# Side-chain recognition between an antibody Fv and GTP cyclohydrolase 1 feedback regulatory protein

GTP cyclohydrolase 1 feedback regulatory protein is a small protein that regulates the first enzyme of tetrahydrobiopterin synthesis.

Target sequence: MPYVLISTLIRLEIGPTIVGDEHSDVALMKELGATLHHRAGNPFKEWSVEDPPRIVLDKLEVLGYKLVGTTGIGQTAIWTLHKP

The site had two neighboring parts. A helical face presented Val26, Ala27, Leu28, Val62 and Leu63 among the charged residues Lys30, Glu31 and Lys59. Beside it, loops and strands supplied Glu22, His23, the stretch from Gly33 to His38, and Lys45.

Starting Fv: VH: EVQLLESGGGLVQPGGSLRLSCAASGFSISDYTMSWVRQAPGKGLEWVSSINALLGGKLYADSVKGRFTISRDNSKNTLYLQMNSLRAEDTAVYYCARDESYSDSEEQVDLVWGQGTTVTVSS VL: QAVLTQPASLSASPGASASLTCTLRSGISVDEFFIYWYQQKPGSPPQYLLKYLDDSYKQQGSGVPSRFSGSKDASANAGILLISGLQSEDEADYYCMIELKNKSVFGGGTKLTVL

Backbone model:
């Protein structure tokens, strides 16, 4: 069963929202309207959307994902969701 | 046994309208992103429009935005393209294509194309 | 400037290899995209061959022989379709595609001739 993490840095009302890594389900990323990025200095790629996290959470709920937990690390907020 | 069968093409005058249909069998269109791709005579492939599987988000090429509308009827397992304000440059073979499945992260993702239906826009 | 550029034609001998390139325009990094490849024979619809992001995330189309493979040339900002052991039935038009801002963009196509 796939877990999905989404994160944003500071504010709930604006994007972008990080929604995946390079191994994420491409069809799910497409449903969310995400694009893949490889930012300079990072050893990894990530998927992001322009939507704020609330809109992403609403979309994931429609797709059958349930919120499992949330956390904050510095200025980063992280939501963990699971589809049963 | 997956099949896509396009219909509704024909000869139409500039400014006219046509509705293309794509009847799907062997799978449910509600599980896949579905697309229209066209090919003008002697030219390459040009993506026209897509509709996402579950959320139903619609996207259009700039060349057709405002004139074409993609839609689907899940109960008939059929994809549609309503084409209005047709222009000579819309003349092409129009293919219906099944794109990636939302739920399919499996090894054998088959992106499937129909045989196409021809649209000719000419005075 | 075209988003994707493919050479118009390429010739190769039976049994040899052909390397088909798909170059992304300046400002768009090939590293960030799945490169999709399609084959089209005259009078027929395109057929999906494969997609390639990197060696960890790639996918071969159903029934597509393993002699077809994808790769990338980062220094040239290009996706590569390699066809080894060329056969006469490989003579076709080949299109690359990426999804740019969730919209599909095709290259102009390469006509491969097997001589």
């Amino acid at each position: 069963m796939p877990y999905v993490l989404i994160s944003t840095l500071i504010r709930l009302e604006i994007g972008p929202t990080i929604v995946g890594d390079e191994h994420s389900d491409v069809a799910l990323m497409k449903e969310l309207g995400a694009t893949l990025h490889h930012r300079a200095g990072n050893p990894f790629k990530e998927w992001s959307v322009e939507d704020p996290p609330r809109i992403v959470l609403d979309k994931l709920e429609v797709l059958g994902y349930k919120l499992v937990g949330t956390t904050g690390i510095g200025q980063t907020a992280i939501w963990t969701l699971h589809k049963p | 046994e997956v099949q896509l069968l396009e219909s509704g093409g024909g000869l139409v005058q500039p400014g006219g309208s046509l509705r293309l249909s794509c009847a799907a069998s062997g799978f449910s269109i509600s599980d896949y992103t579905m697309s229209w791709v066209r090919q003008a005579p002697g030219k390459g492939l040009e993506w026209v429009s897509s509709i996402n599987a579950l959320l139903g988000g619609k996207l259009y090429a700039d060349s057709v935005k405002g004139r074409f509308t993609i839609s689907r009827d899940n109960s008939k397992n059929t994809l549609y393209l309503q084409m209005n304000s047709l222009r000579a440059e819309d003349t092409a073979v129009y293919y219906c294509a099944r794109d990636e499945s939302y739920s399919d992260s499996e090894e054998q993702v088959d992106l499937v194309w129909g045989q196409g239906t021809t649209v000719t826009v000419s005075s | 400037q075209a988003v994707l550029t493919q050479p118009a034609s390429l010739s190769a001998s039976p049994g040899a290899s052909a390397s088909l390139t798909c170059t992304l325009r300046s400002g768009i990094s090939v590293d960030e995209f799945f490169i999709y490849w399609y084959q089209q024979k005259p009078g027929s619809p395109p057929q999906y061959l494969l997609k390639y992001l990197d060696d960890s995330y790639k996918q071969q189309g159903s029934g597509v022989p393993s002699r077809f493979s994808g790769s990338k040339d980062a220094s040239a900002n290009a996706g590569i379709l390699l066809i080894s052991g060329l056969q006469s039935e490989d003579e076709a038009d080949y299109y690359c595609m990426i999804e740019l801002k969730n919209k599909s963009v095709f290259g102009g196509g390469t006509k491969l001739t097997v001589l």

Binder residues are marked VH or VL and are numbered sequentially along each chain, without an antibody numbering scheme. All structures and binding outcomes described here were computed, and none was measured. Each trial was made on the best design so far, called the incumbent, and was compared with it.

## 1. VL asparagine 102 to isoleucine

VL Asn102, in CDR-L3, lay against the target's Gly33 and formed a hydrogen bond to the backbone of Ala34. When it was changed to isoleucine, predicted affinity fell sharply, and the starting design remained the incumbent.

The variant could not be placed on the target with confidence. Isoleucine's side chain cannot form hydrogen bonds, so the edit probably removed a polar anchor on this loop.

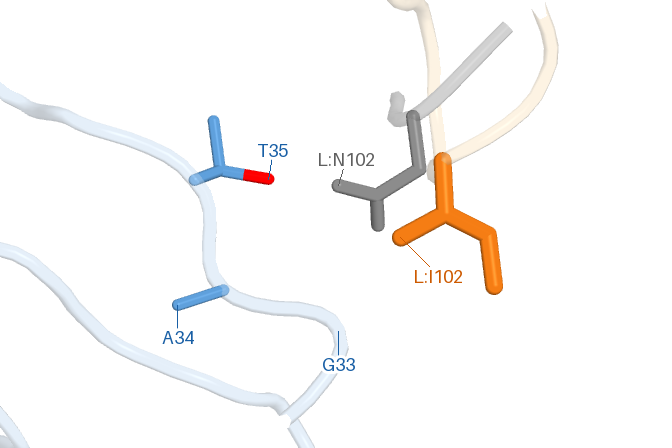
VL asparagine 102 to isoleucine, with the old side chain in gray, the new one in orange and the target's Gly33, Ala34 and Thr35 in blue. Only one of the repeated predictions is pictured each time, with dashes for its possible hydrogen bonds; the text follows the consensus of the predictions, so the two can differ.

## 2. VL lysine 101 to serine

Serine replaced the adjacent VL Lys101, which only grazed the target's Thr35. Predicted affinity was essentially unchanged, and the edit was not kept.

Serine made the same marginal contact, suggesting that neither the length nor the charge of lysine contributed much.

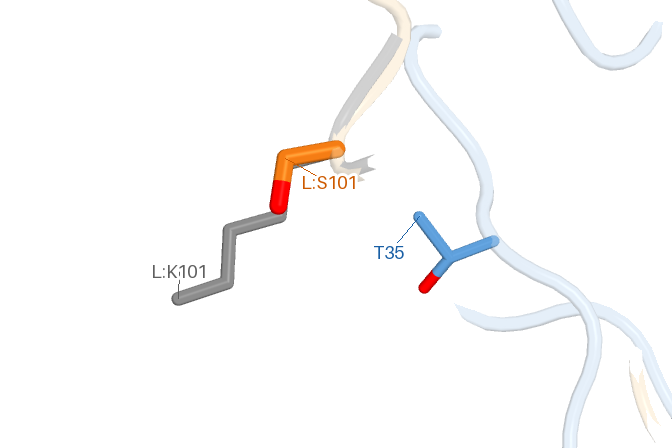
VL lysine 101 to serine, beside the target's Thr35.

## 3. VH asparagine 52 to threonine and VH leucine 54 to isoleucine

Both edits lay in CDR-H2. VH Asn52 hydrogen-bonded to the backbone of the target's Lys30 and rested against Glu31, while VH Leu54 made a backbone hydrogen bond to Glu31 and touched Leu63. The double variant was predicted to bind more tightly and became the incumbent.

VH Thr52 now hydrogen-bonded to Glu31 instead of Lys30, and VH Ile54 kept the leucine's contacts while also packing against Glu31. The two β-branched residues may have fitted more closely around this glutamate, although their contributions could not be separated.

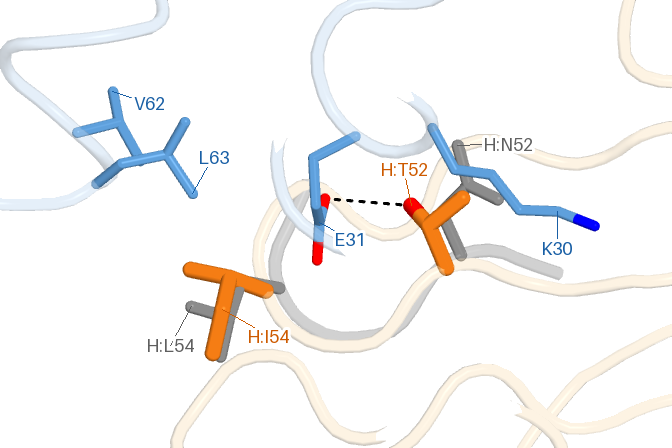
VH asparagine 52 to threonine and VH leucine 54 to isoleucine, with the target's Lys30, Glu31, Val62 and Leu63.

## 4. VH aspartate 104 to phenylalanine

VH Asp104, in CDR-H3, had no persistent contact with the target. Phenylalanine in its place was computed to be strongly unfavorable and was discarded.

No reliable bound arrangement emerged, and direct contacts did not explain the loss. Exchanging a small charged residue for a large aromatic one may have altered the shape of the loop.

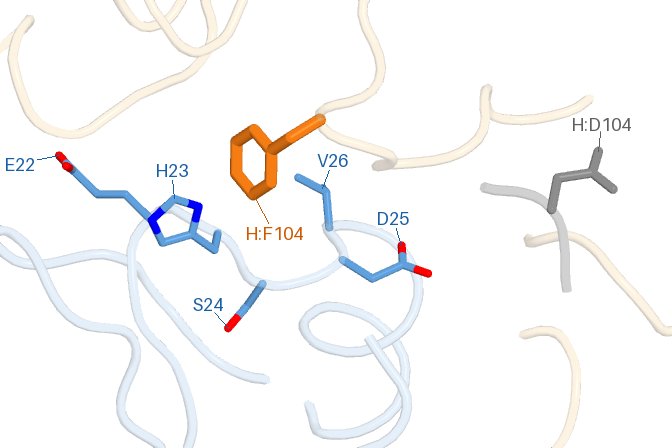
VH aspartate 104 to phenylalanine, superimposed on the incumbent's pose, with the target's Glu22 through Val26.

## 5. VH serine 30 to lysine

Lysine was introduced at VH Ser30, a CDR-H1 residue with no steady partner on the target. The variant was predicted to bind about as tightly as the incumbent, which stayed in place.

Lysine found no partner either, so the position probably lay too far from the target for the added charge to matter.

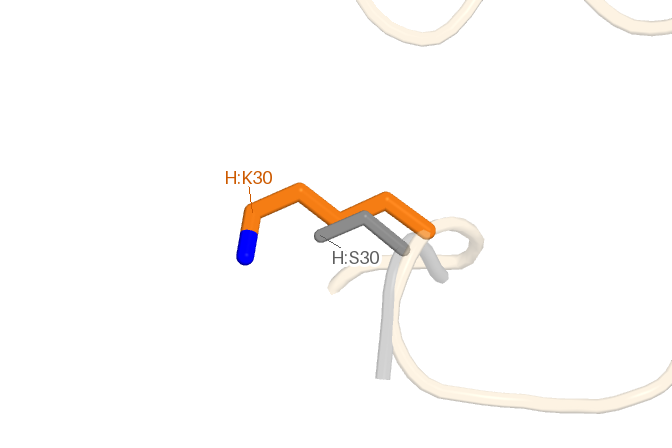
VH serine 30 to lysine, with no target residue near enough to be shown.

## 6. VL tyrosine 36 to isoleucine

VL Tyr36, in CDR-L1, made only glancing contact with the target's Val26. Its replacement by isoleucine was predicted to weaken binding greatly, and tyrosine was retained.

The modelled complex was too uncertain for contacts to be assigned. So light a touch on Val26 hardly accounted for the result, and the ring may instead have supported the surrounding binding loops.

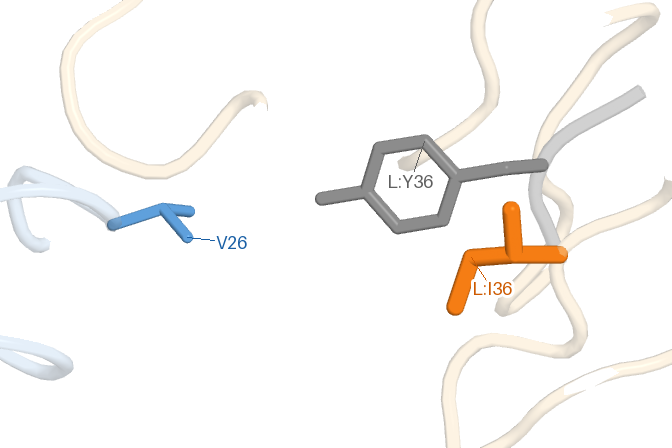
VL tyrosine 36 to isoleucine, near the target's Val26.

## 7. VH alanine 53 to asparagine and VL aspartate 31 to histidine

VH Ala53, in CDR-H2, made a backbone hydrogen bond to the target's Glu31. VL Asp31, in CDR-L1, hydrogen-bonded to the target's His38 and held Lys45 through a salt bridge and a backbone hydrogen bond. With both replaced, predicted affinity fell steeply, and neither edit was kept.

The variant had no dependable binding geometry. Histidine would have forfeited the salt bridge, and asparagine might have crowded CDR-H2 against the helix. Either or both could have been responsible.

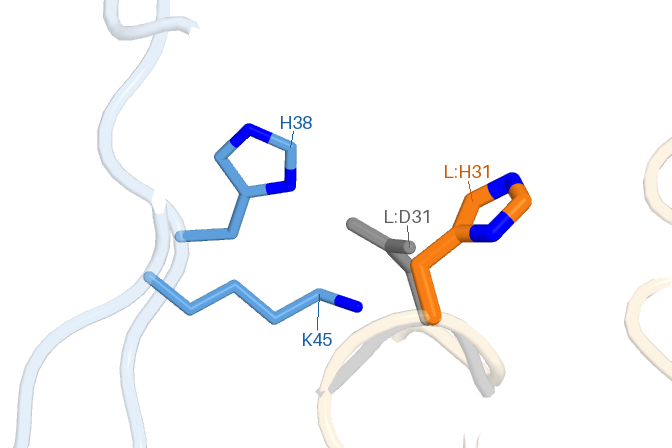
VL aspartate 31 to histidine, superimposed on the incumbent's pose, with the target's His38 and Lys45.

## 8. VL aspartate 31 to arginine and VL glutamate 99 to arginine

This trial reversed two charges. VL Asp31 engaged the target's His38 and Lys45, and VL Glu99, in CDR-L3, formed a salt bridge with the target's Lys30. The variant was predicted to bind far more weakly and was set aside.

Its position on the target was uncertain. The likely cause was that two attractions to lysines had become repulsions, though the cost of each edit was unknown.

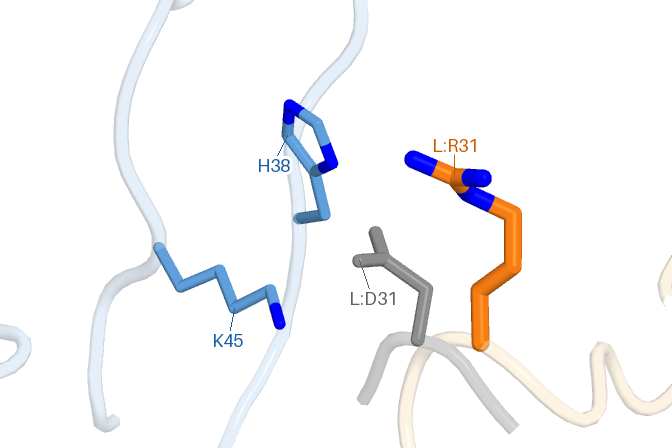
VL aspartate 31 to arginine, with the target's His38 and Lys45.

## 9. VL tyrosine 57 to lysine

VL Tyr57, in CDR-L2, lay against the target's Glu22 and His23 and hydrogen-bonded to the latter. Lysine left predicted affinity about level, and the incumbent stood.

VL Lys57 merely brushed the target's Glu22, His23, Ser24 and Val26, while VH Tyr102 gained packing against the target's Glu31. The ring at VL 57 appeared dispensable, although the contact gained elsewhere may have offset a loss.

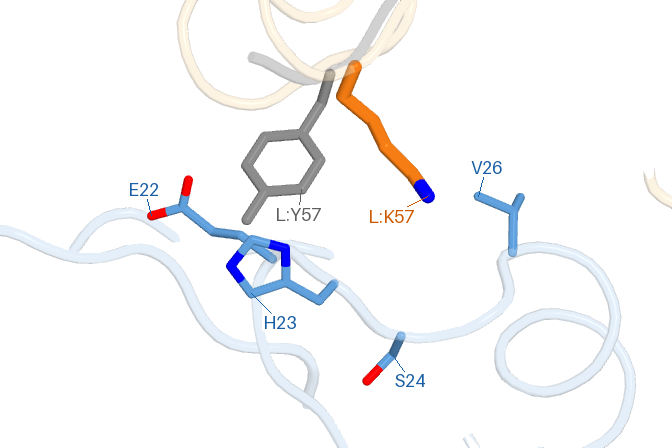
VL tyrosine 57 to lysine, with the target's Glu22, His23, Ser24 and Val26.

## 10. VH serine 101 to glycine

VH Ser101, in CDR-H3, lightly touched the target's Asp25 and Ala27. With glycine there, predicted affinity rose, and the edit was carried forward.

VH Gly101 only skimmed Ala27, but its neighbors changed their contacts. VH Glu100 now packed against the target's Lys30, and VH Tyr102 gained a hydrogen bond to Glu31 while losing contact with Leu63. Removing the side chain plausibly gave the loop the room or backbone freedom to settle against the helix.

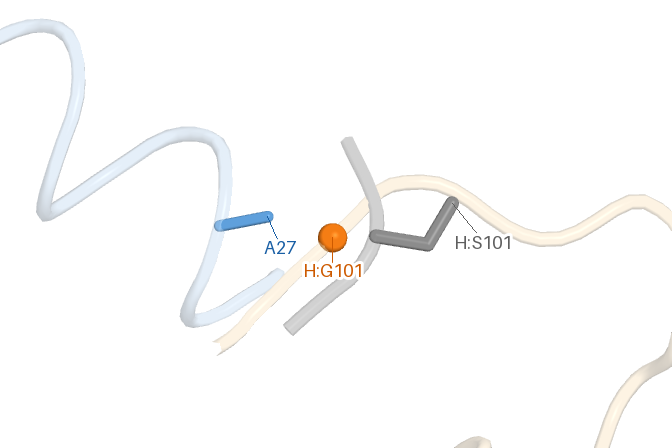
VH serine 101 to glycine, beside the target's Ala27.

## 11. VL tyrosine 57 to asparagine

VL Tyr57, still resting on the target's Glu22 and His23 and hydrogen-bonded to His23, was next changed to asparagine. The edit was predicted to strengthen binding, and this variant became the incumbent.

VL Asn57 kept the hydrogen bond without the ring's packing. Since lysine had lost that bond and brought no gain, the position seemed best served by a compact polar residue able to pair with His23.

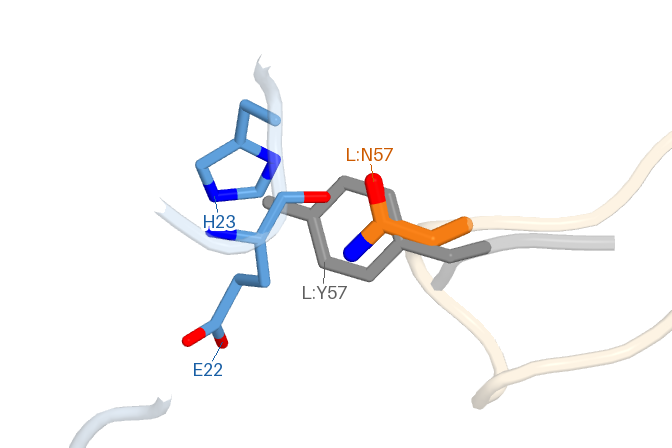
VL tyrosine 57 to asparagine, with the target's Glu22 and His23.

## 12. VH threonine 52 to tyrosine and VH leucine 55 to arginine

VH Thr52 touched and hydrogen-bonded to the target's Glu31. VH Leu55, also in CDR-H2, made a backbone hydrogen bond to Glu31 and nestled among Glu31, Lys59, Val62 and Leu63. Together the edits were computed to be highly unfavorable, and both were dropped.

VH Tyr52 lay against the target's Lys30 and Glu31 without the hydrogen bond. VH Arg55 added a bond to the Glu31 backbone but lost Val62 and Leu63 and brought its charge close to Lys59. Elsewhere, VH Thr33 lost its packing against Lys30, as did VH Tyr102 against Glu31. Crowding, repulsion and lost nonpolar contact could all have contributed.

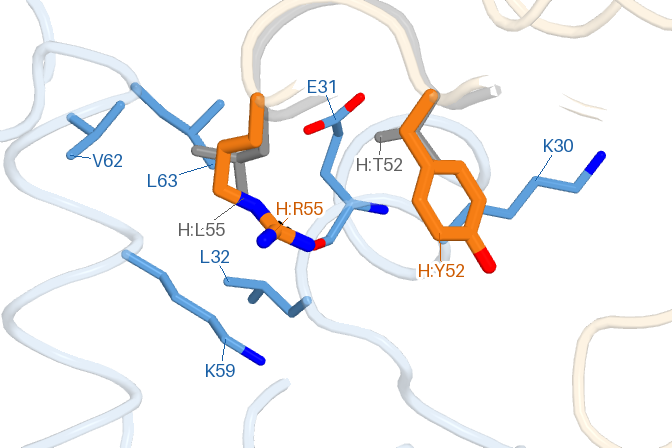
VH threonine 52 to tyrosine and VH leucine 55 to arginine, with the target's Lys30, Glu31, Lys59, Val62 and Leu63.

## 13. VH tyrosine 102 to phenylalanine and VL serine 56 to threonine

VH Tyr102, in CDR-H3, covered the target's Ala27, Leu28 and Glu31 and hydrogen-bonded to Glu31. VL Ser56, in CDR-L2, scarcely reached the target's His23. Predicted affinity showed no clear change with the two edits, and neither was adopted.

VH Phe102 preserved the packing without the hydrogen bond, and VL Thr56 remained peripheral. Unless the edits offset each other, the ring mattered more than its hydroxyl, which also made that bond an unlikely source of the gain in trial 10.

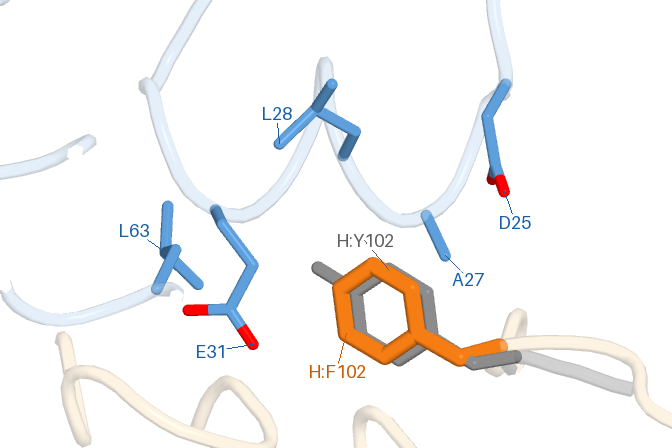
VH tyrosine 102 to phenylalanine, with the target's Asp25, Ala27, Leu28, Glu31 and Leu63.

## 14. VH glycine 101 to valine

Valine replaced VH Gly101, which in the incumbent just met the target's Asp25 and Ala27. A large fall in predicted affinity followed, so glycine stayed.

VH Val101 made the same faint contacts. However, VH Glu100 no longer packed against the target's Lys30, and VH Tyr102 lost its contact with Ala27 and its hydrogen bond to Glu31. The ranking of glycine over serine, with valine well behind glycine, suggested that bulk or stiffness here hindered the seating of adjacent residues.

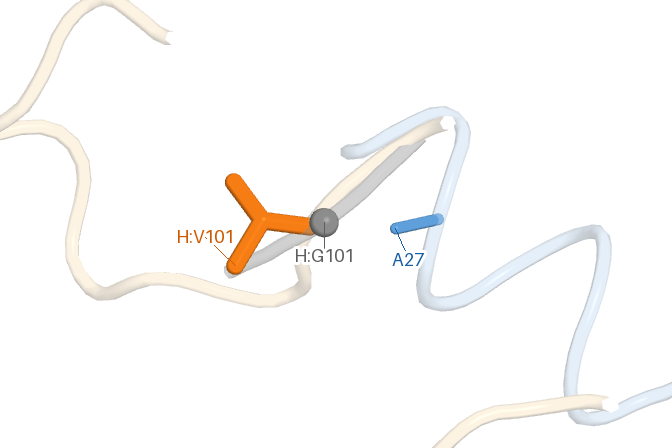
VH glycine 101 to valine, beside the target's Ala27.

## 15. VH isoleucine 54 to valine

VH Ile54 touched the target's Glu31 and Leu63 and made a backbone hydrogen bond to Glu31. Shortening it to valine was computed to be roughly neutral, and the incumbent kept isoleucine.

VH Val54 retained the hydrogen bond and the Leu63 contact but no longer packed against Glu31. That packing was therefore probably worth little by itself.

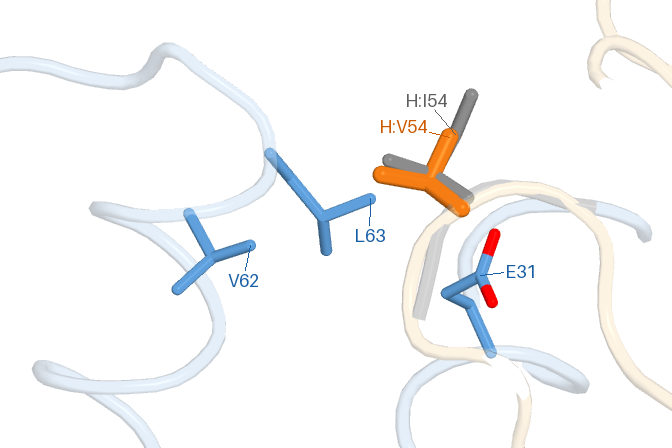
VH isoleucine 54 to valine, with the target's Glu31, Val62 and Leu63.

## 16. VH leucine 55 to arginine

This time arginine was introduced alone at VH Leu55, which sat among the target's Glu31, Lys59, Val62 and Leu63. The variant was predicted to bind much more weakly and was rejected.

VH Arg55 kept most of those contacts and added a hydrogen bond to the Glu31 backbone, but it lost Val62 and again placed a positive charge near Lys59. Repulsion and a poorer nonpolar fit probably outweighed the extra bond. This edit could thus have accounted for the loss in trial 12, leaving the effect of VH Tyr52 unresolved.

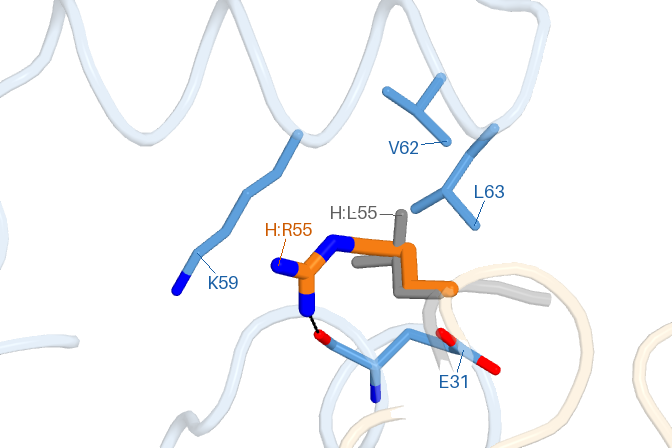
VH leucine 55 to arginine, with the target's Glu31, Lys59, Val62 and Leu63.

## The final design and the target's preferences

The best design was the incumbent from trial 11. It carried VH Thr52, VH Ile54, VH Gly101 and VL Asn57, and it was predicted to bind far more tightly than the starting Fv.

Final Fv: VH: EVQLLESGGGLVQPGGSLRLSCAASGFSISDYTMSWVRQAPGKGLEWVSSITAILGGKLYADSVKGRFTISRDNSKNTLYLQMNSLRAEDTAVYYCARDEGYSDSEEQVDLVWGQGTTVTVSS VL: QAVLTQPASLSASPGASASLTCTLRSGISVDEFFIYWYQQKPGSPPQYLLKYLDDSNKQQGSGVPSRFSGSKDASANAGILLISGLQSEDEADYYCMIELKNKSVFGGGTKLTVL

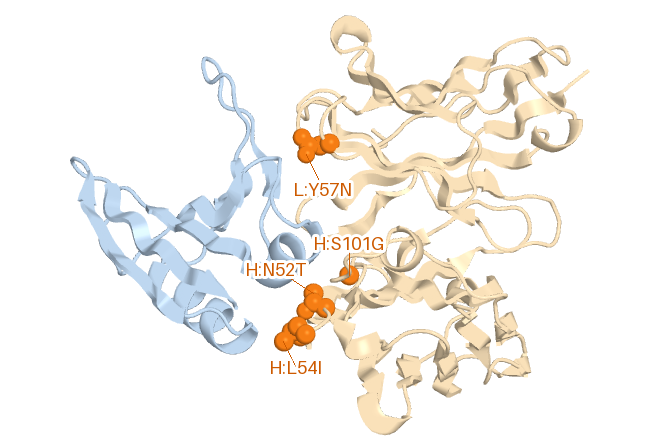
The final complex, with the target in pale blue, the binder in pale orange and the side chains that differ from the start as orange spheres.

On the helical face, the predictions favored a close fit around the target's Glu31, with a hydrogen bond from VH Thr52 and backbone bonds from VH 54 and 55. Isoleucine or valine suited VH 54 against Leu63, leucine suited VH 55 against Val62 and Leu63, and either tyrosine or phenylalanine at VH 102 covered Ala27 and Leu28. Glycine was preferred at VH 101.

Elsewhere, the favored design met the target's lysines with acids: VH Asp99 and VL Glu99 at Lys30, and VL Asp31 and VL Asp54 at Lys45, although none of these was varied alone. Compact hydrogen-bonding side chains suited the target's loops, with VL Asn57 at His23 and VL Asn102 at the Ala34 backbone.

The predictions disfavored a positive charge at VH 55 beside the target's Lys59, joint charge reversal at VL 31 and 99, a branched side chain at VH 101 and a nonpolar one at VL 102. They also favored keeping VH Asp104 and VL Tyr36, whose replacements were costly even though neither residue made much contact with the target.